# Designing a nanobody against a tryptophan repeat protein

The target is a tryptophan repeat gene family protein, or possibly one domain of it, from the beetle Psylliodes chrysocephalus. The site combines a largely acidic helical surface with an adjoining loop.

Target sequence: MSCQNVWNQISISPVITEEFIIFFQQEVNWDLICRYQKLSLDFMRTYLNRVNWSVVSKYQVLSEKFIDEFKENLDWEYICKYQKLSRDFMKNHKGYLHEDNVELYQYINDDFLAEIRN

Starting nanobody: QVQLQESGGGLVQAGGSLRLSCAASGRTSSLSAMGWFRQAPGKEREFVAAVRLDTGKTYYADSVKGRFTISRDNAKNTVFLQMNSLKPEDTAVYYCAGRGSYGGLVYPEAWAYWGKGTQVTVSS

A model of the two together, with the target as the first chain:
């Protein structure tokens, strides 16, 4: 109990590295790691079974290539809200888009909305 | 060439309700959406709610979901913001806005037409 509280505090620390996380991967709080640590794309790819993909979708900076690679794992409500998506990327991922969040948060116009709704 | 006029602001106790109105005049047939933003002192203007005038679809900021309701009249010239369960953090100047042509609804730069604002003060 107190050990987990310590590991929660460590997991949010701004001074830990990916190497530290790897060494203590059984101890750290992966939800807090995904929320508070800046994780490289290769790190998240390597630890795909550890990361919380909903938290990653919300808090990490993701490339469109990475989003496409992990499109079945990611939370598209959060992707459409928190990640910047190009028009071409959105057209190629119509079936994944969260329509309300695209309209609210993405850089679009009404002609584009009509296009992706078809 | 769209003018927007807000009304209905005022002082209310926490937990209370207010209803804001926004009347649009001018070339209102060109508006695709109307909405509400608010600005507290020292803070950035933030999105509150919007309604699409072509479909009636509504959108809400997370901070007001379940408490605020945007609606419109049948002529689409007036929108309303029913604000229930008000909190001191809702205190702000509320601005009515009319949709421009580009950008996401939460961003002020996506809105071409603005009212002068109406003050809402929620006392604890």
């Amino acid at each position: 109990m107190s050990c987990q509280n310590v590991w929660n505090q460590i997991s949010i620390s701004p001074v830990i590295t990916e190497e530290f996380i790897i060494f203590f991967q059984q101890e750290v709080n992966w939800d807090l790691i995904c929320r508070y640590q800046k994780l490289s794309l290769d790190f998240m790819r390597t630890y795909l079974n550890r990361v919380n993909w909903s938290v990653v979708s919300k808090y990490q900076v993701l490339s469109e290539k990475f989003i496409d690679e992990f499109k079945e794992n990611l939370d598209w409500e959060y992707i459409c809200k928190y990640q910047k998506l190009s028009r071409d990327f959105m057209k190629n991922h119509k079936g994944y888009l969260h329509e309300d969040n695209v309209e609210l948060y993405q850089y679009i116009n009404d002609d584009f909305l009509a296009e992706i709704r078809n | 060439q769209v003018q927007l006029q807000e009304s209905g602001g005022g002082l209310v106790q926490a937990g209370g309700s207010l209803r804001l109105s926004c009347a649009a005049s001018g070339r209102t047939s060109s508006l695709s959406a109307m909405g509400w933003f608010r600005q507290a002192p020292g803070k950035e203007r933030e999105f509150v709610a919007a309604v699409r005038l072509d479909t009636g679809k509504t959108y809400y900021a997370d901070s007001v979901k379940g408490r605020f309701t945007i609606s419109r009249d049948n002529a689409k010239n007036t929108v309303f913001l029913q604000m229930n369960s008000l909190k001191p953090e809702d205190t702000a100047v509320y601005y009515c806005a009319g949709r421009g042509s580009y950008g996401g609804l939460v961003y002020p730069e996506a809105w071409a037409y603005w009212g002068k604002g109406t003050q809402v003060t929620v006392s604890s």

All structures here are modelled, and every outcome is a prediction drawn from them, not a measurement. Numbering runs sequentially along each chain rather than following an antibody scheme. Each candidate carries one substitution and is compared with the reference, the best design so far.

## The CDR3 loop and its CDR2 neighbour

Problem: The binder's Val106, in CDR3, packs against target Leu104 and Tyr105 and makes a backbone hydrogen bond to that leucine. What does isoleucine do in its place?

Solution: It is predicted to impair binding, so valine stays. Those contacts persist, while binder Arg52 gains a salt bridge to target Glu103 and binder Leu105 packs against the same glutamate. The contacts do not explain the loss.

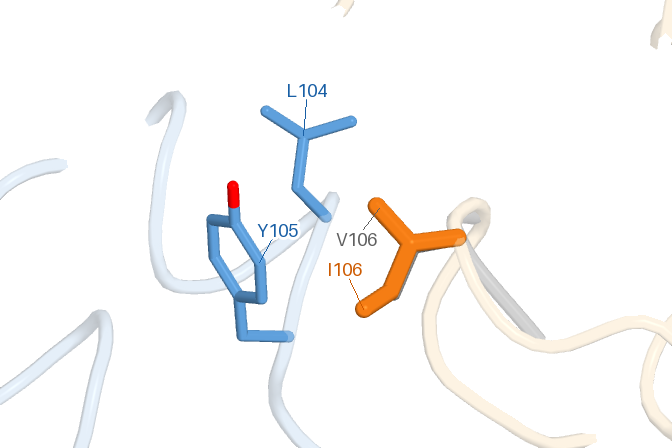
Isoleucine (orange, new) in place of Val106 (gray, old), with target Leu104 and Tyr105 in blue. In every panel, a dashed line is a polar contact in that particular model; the text goes by what most predictions agree on, which may be fewer bonds.

Problem: The binder's Tyr102, also in CDR3, rests on target Tyr107 and Asn109. What happens with phenylalanine, which lacks the hydroxyl?

Solution: Predicted binding is essentially unchanged, and the reference stands. The new ring only grazes target Ile108, suggesting that the original packing contributes little.

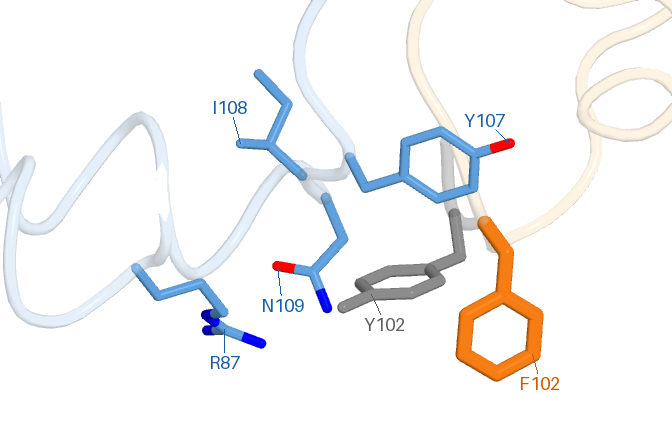
Phenylalanine in place of Tyr102, with target Arg87, Tyr107, Ile108 and Asn109.

Problem: In CDR2, Tyr59 lies against target Asp100, Glu103 and Leu104, hydrogen bonding to the glutamate. How does histidine compare?

Solution: Histidine is predicted to improve binding, and this candidate becomes the reference. It keeps all those contacts, and a smaller polar ring may suit the acidic surroundings. The Arg52 bridge and Leu105 packing with target Glu103 appear again, but they also accompanied isoleucine at 106, so they do not guarantee a gain.

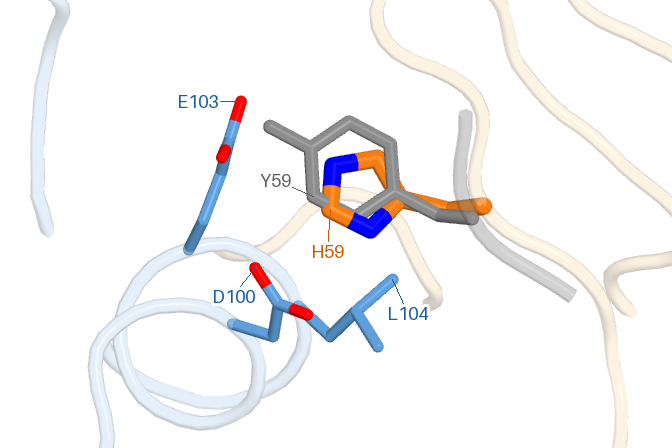
Histidine in place of Tyr59, with target Asp100, Glu103 and Leu104.

Problem: In this reference, binder Tyr102 touches target Arg87, Tyr107, Ile108 and Asn109, with a hydrogen bond to the asparagine. What if aspartate takes its place?

Solution: The prediction hardly moves, and tyrosine remains. Aspartate forms a salt bridge with target Arg87 and keeps the hydrogen bond, but no longer packs on Ile108. Charge pairing may simply offset the lost ring surface.

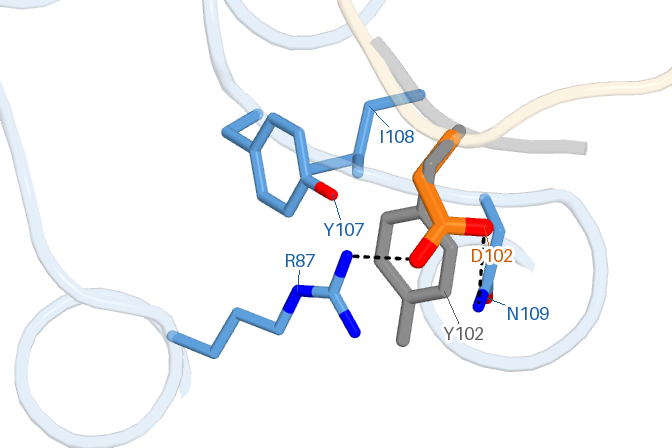
Aspartate in place of Tyr102, with target Arg87, Tyr107, Ile108 and Asn109.

Problem: What about tryptophan in place of Tyr102, facing that same patch of the target?

Solution: This substitution is predicted to improve binding and joins His59 in the reference. Tryptophan packs on target Arg87, Tyr107, Ile108 and Asn109 without the hydrogen bond. Since neither phenylalanine nor aspartate made a difference, the broader ring surface is the likely advantage.

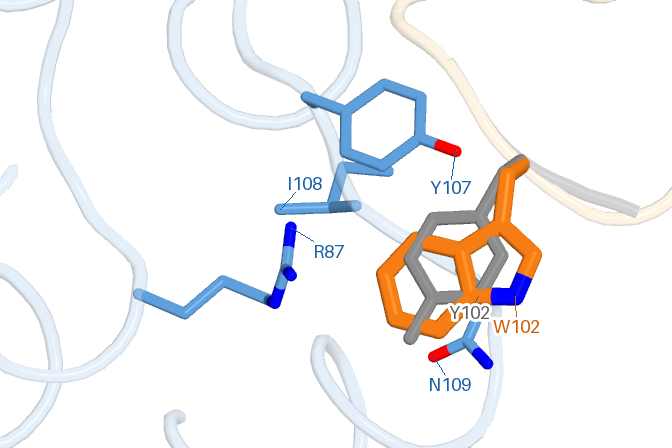
Tryptophan in place of Tyr102, with target Arg87, Tyr107, Ile108 and Asn109.

## Where backbone meets backbone

Problem: Gly104 in the binder's CDR3 makes a backbone hydrogen bond with target Gln106. What follows from lysine in its place?

Solution: Lysine is predicted to impair binding severely and is dropped. The model cannot place the nanobody reliably, so there are no contacts to read. Closely paired backbones may leave no room for a side chain.

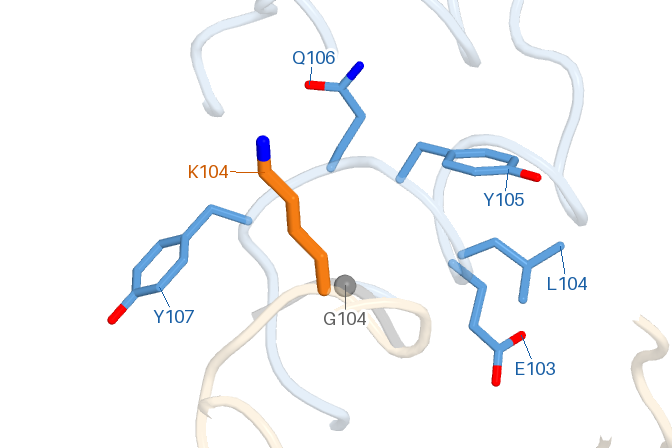
Lysine in place of Gly104, with target residues Glu103 through Tyr107.

Problem: Does uncharged leucine in place of Gly104, opposite target Gln106, behave differently?

Solution: It too is predicted to impair binding severely, again without a dependable binding mode. Glycine stays. The trouble probably lies less in charge than in bulk, or in losing backbone angles that glycine adopts easily.

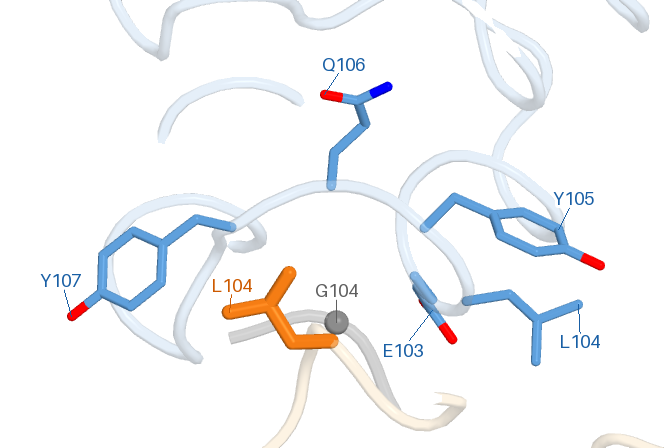
Leucine in place of Gly104, with target residues Glu103 through Tyr107.

Problem: Next door, binder Leu105 both packs against and makes backbone hydrogen bonds with target Glu103 and Leu104. How does arginine fare here?

Solution: The substitution is predicted to impair binding greatly, and leucine is retained. No trustworthy arrangement of the complex emerges. Despite the nearby acids, this position may be too enclosed for a charged group.

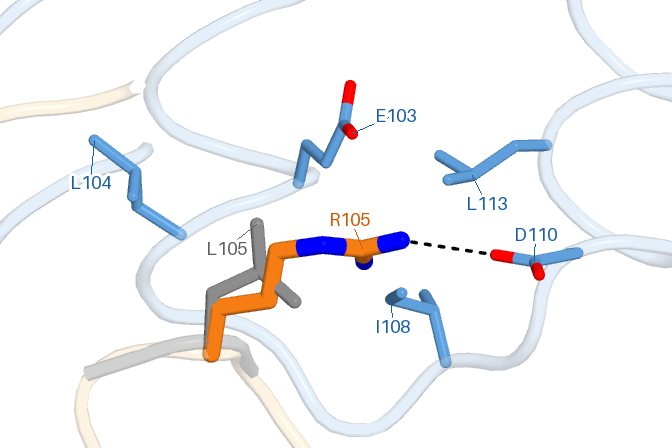
Arginine in place of Leu105, with target Glu103, Leu104, Ile108, Asp110 and Leu113.

## Around the target's Asp110

Problem: Arg52 in CDR2 forms salt bridges with target Glu103 and Asp110. What is the effect of asparagine in its place?

Solution: Asparagine is predicted to impair binding, leaving the reference as it is. It makes no stable contact with the target, probably because a short, neutral side chain can neither span the two acids nor balance their charge.

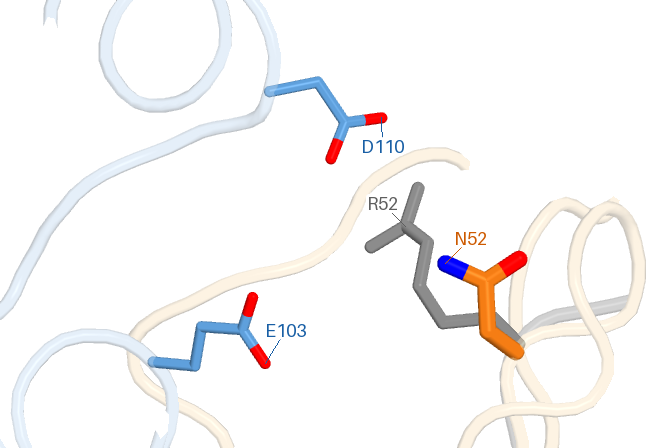
Asparagine in place of Arg52, with target Glu103 and Asp110.

Problem: Arg99 in CDR3 only brushes target Ile108, Asn109 and Asp110. What happens when lysine supplies the positive charge instead?

Solution: The exchange is predicted to impair binding, so arginine stays. Lysine has no lasting target contact, and its neighbours rearrange. Binder Trp102 leaves target Arg87 to pack on and hydrogen bond with Glu103. Binder Arg52 loses its bridge to that glutamate and nears the like-charged target Arg117, while His59 loses its packing on the glutamate. Arg99 may therefore help hold the loops in position.

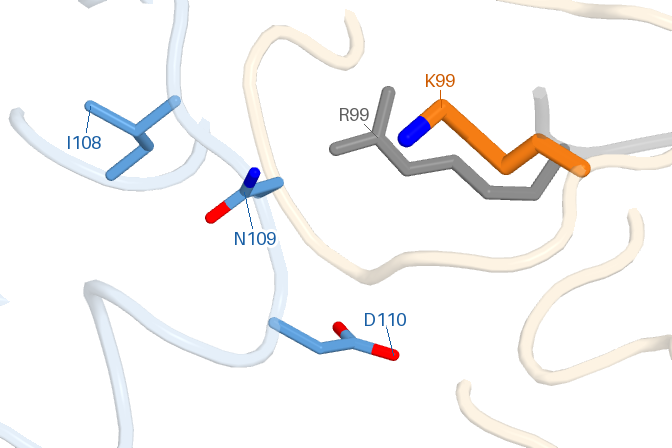
Lysine in place of Arg99, with target Ile108, Asn109 and Asp110.

## Along CDR3

Problem: Back at binder Gly104, with its backbone bond to target Gln106, what does the smaller, polar asparagine do?

Solution: Here too the substitution is predicted to impair binding severely, and it is set aside. Asparagine packs on target Tyr107, its backbone bond shifts to Glu103, and binder Arg52 loses its bridge to that glutamate. Together with lysine and leucine, this suggests that a side chain here disrupts the backbone pairing.

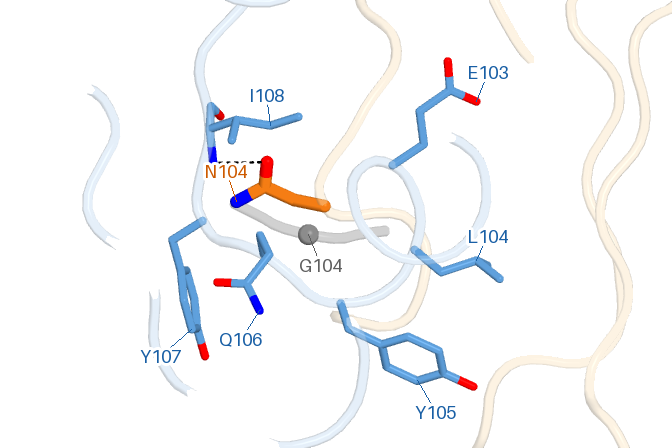
Asparagine in place of Gly104, with target residues Glu103 through Ile108.

Problem: The binder's Ser101 makes only glancing contact with target Ile108 and Asn109. What does arginine bring in its place?

Solution: It is predicted to impair binding and is not kept. Arginine finds no steady partner on the target, so an acidic site evidently need not reward every added positive charge.

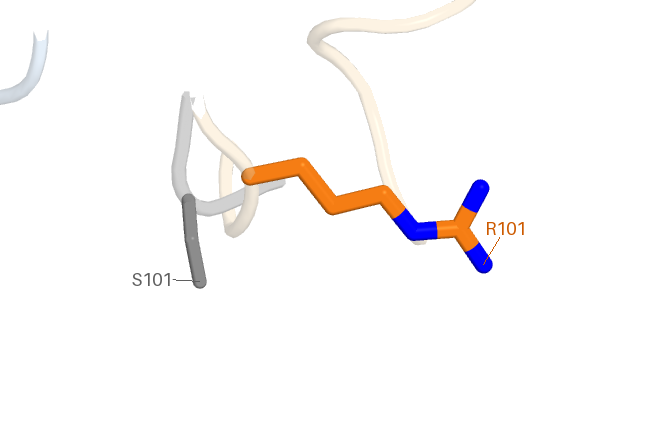
Arginine in place of Ser101, with no target residue close enough to be drawn.

Problem: And the opposite charge, glutamate in place of Ser101, beside target Ile108 and Asn109?

Solution: Glutamate is predicted to improve binding and enters the reference alongside His59 and Trp102. It just skims target Ile108, Asn109 and Asp110, which does not account for the gain. An effect on the binder's own loop, perhaps through nearby Arg99, would fit the opposite results of the two charges, but is conjecture.

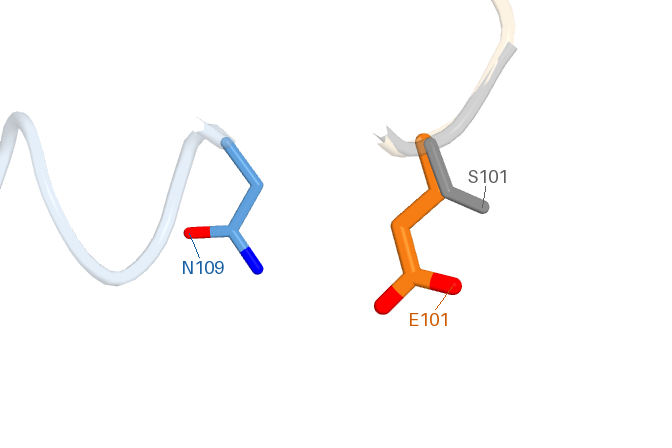
Glutamate in place of Ser101, with target Asn109.

Problem: Binder Leu105 still packs on and pairs backbones with target Glu103 and Leu104. How does tyrosine compare?

Solution: Predicted binding stays about level, and leucine remains. Tyrosine preserves those contacts. Binder Lys57 gains a salt bridge to target Glu99, while binder Ser32 loses its hydrogen bond to target Asp110 and Arg52 its bridge to Glu103. Given the arginine result, this position seems to accept bulk more readily than positive charge.

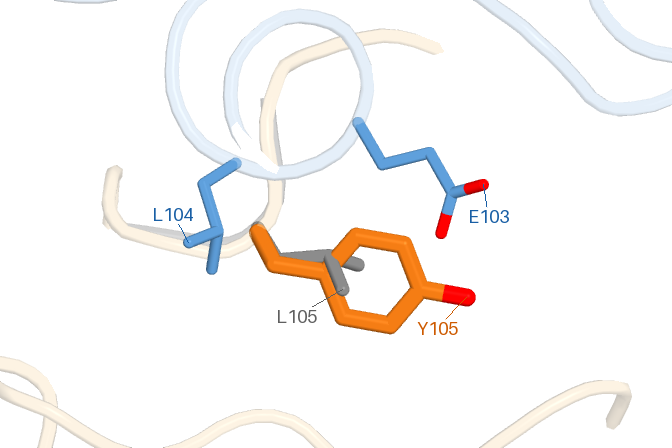
Tyrosine in place of Leu105, with target Glu103 and Leu104.

Problem: The binder's Gly103 makes a backbone hydrogen bond with target Ile108. What difference does alanine, a single methyl group larger, make?

Solution: Alanine is predicted to impair binding sharply, so glycine stays. The backbone bond survives, the methyl packs on target Tyr107, and binder Arg99 even gains a salt bridge to target Asp110. These contacts do not explain the drop; crowding or backbone strain is a plausible cause.

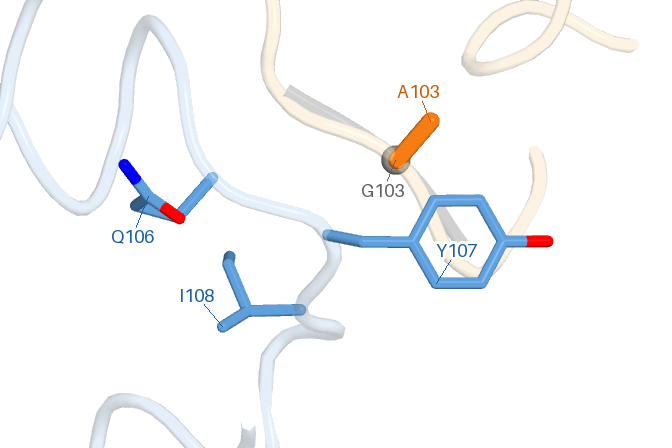
Alanine in place of Gly103, with target Gln106, Tyr107 and Ile108.

Problem: What about phenylalanine in place of Val106, which packs on target Leu104 and Tyr105 and bonds to the leucine's backbone?

Solution: No appreciable change in binding is predicted, and valine is kept. The contacts at this position hold, although binder Tyr107 loses its hydrogen bond to the backbone of target Tyr105. With isoleucine also offering no gain, extra hydrophobic bulk seems to earn nothing here.

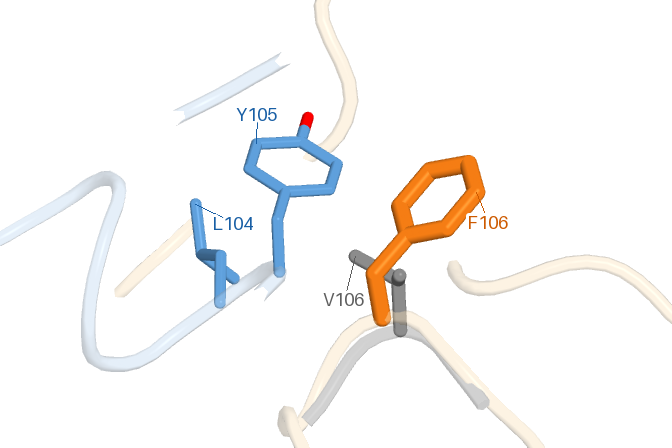
Phenylalanine in place of Val106, with target Leu104 and Tyr105.

## What the target asks of a binder

The best design has histidine in place of Tyr59, glutamate in place of Ser101 and tryptophan in place of Tyr102. Its interface is modelled with confidence, and it is predicted to bind far better than the starting nanobody.

Final sequence: QVQLQESGGGLVQAGGSLRLSCAASGRTSSLSAMGWFRQAPGKEREFVAAVRLDTGKTHYADSVKGRFTISRDNAKNTVFLQMNSLKPEDTAVYYCAGRGEWGGLVYPEAWAYWGKGTQVTVSS

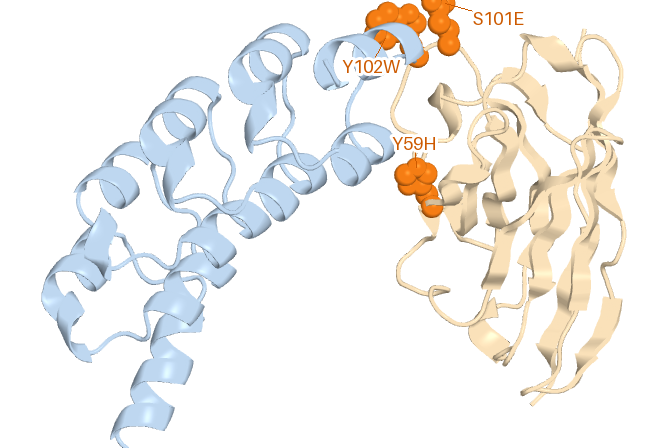
The whole final complex, with the target pale blue, the binder pale orange and the side chains that differ from the start as orange spheres.

The predictions favor a CDR3 whose residues 103 to 106 pair backbones with the target between Glu103 and Ile108. In the binder, that means glycine at 103 and 104, leucine or tyrosine at 105, and valine or phenylalanine at 106. Beside this stretch they favor a broad tryptophan at 102, glutamate at 101 and arginine at 99.

In CDR2, they favor Arg52 bridging target Glu103 and Asp110, and His59 against target Asp100, Glu103 and Leu104. Binder Ser32, Phe47, Lys57, Asp62 and Tyr107 also contact the target, but were not varied.

The largest predicted losses come from giving either glycine a side chain or putting arginine at 105. The predictions also argue against asparagine at 52, lysine at 99, arginine at 101 and isoleucine at 106.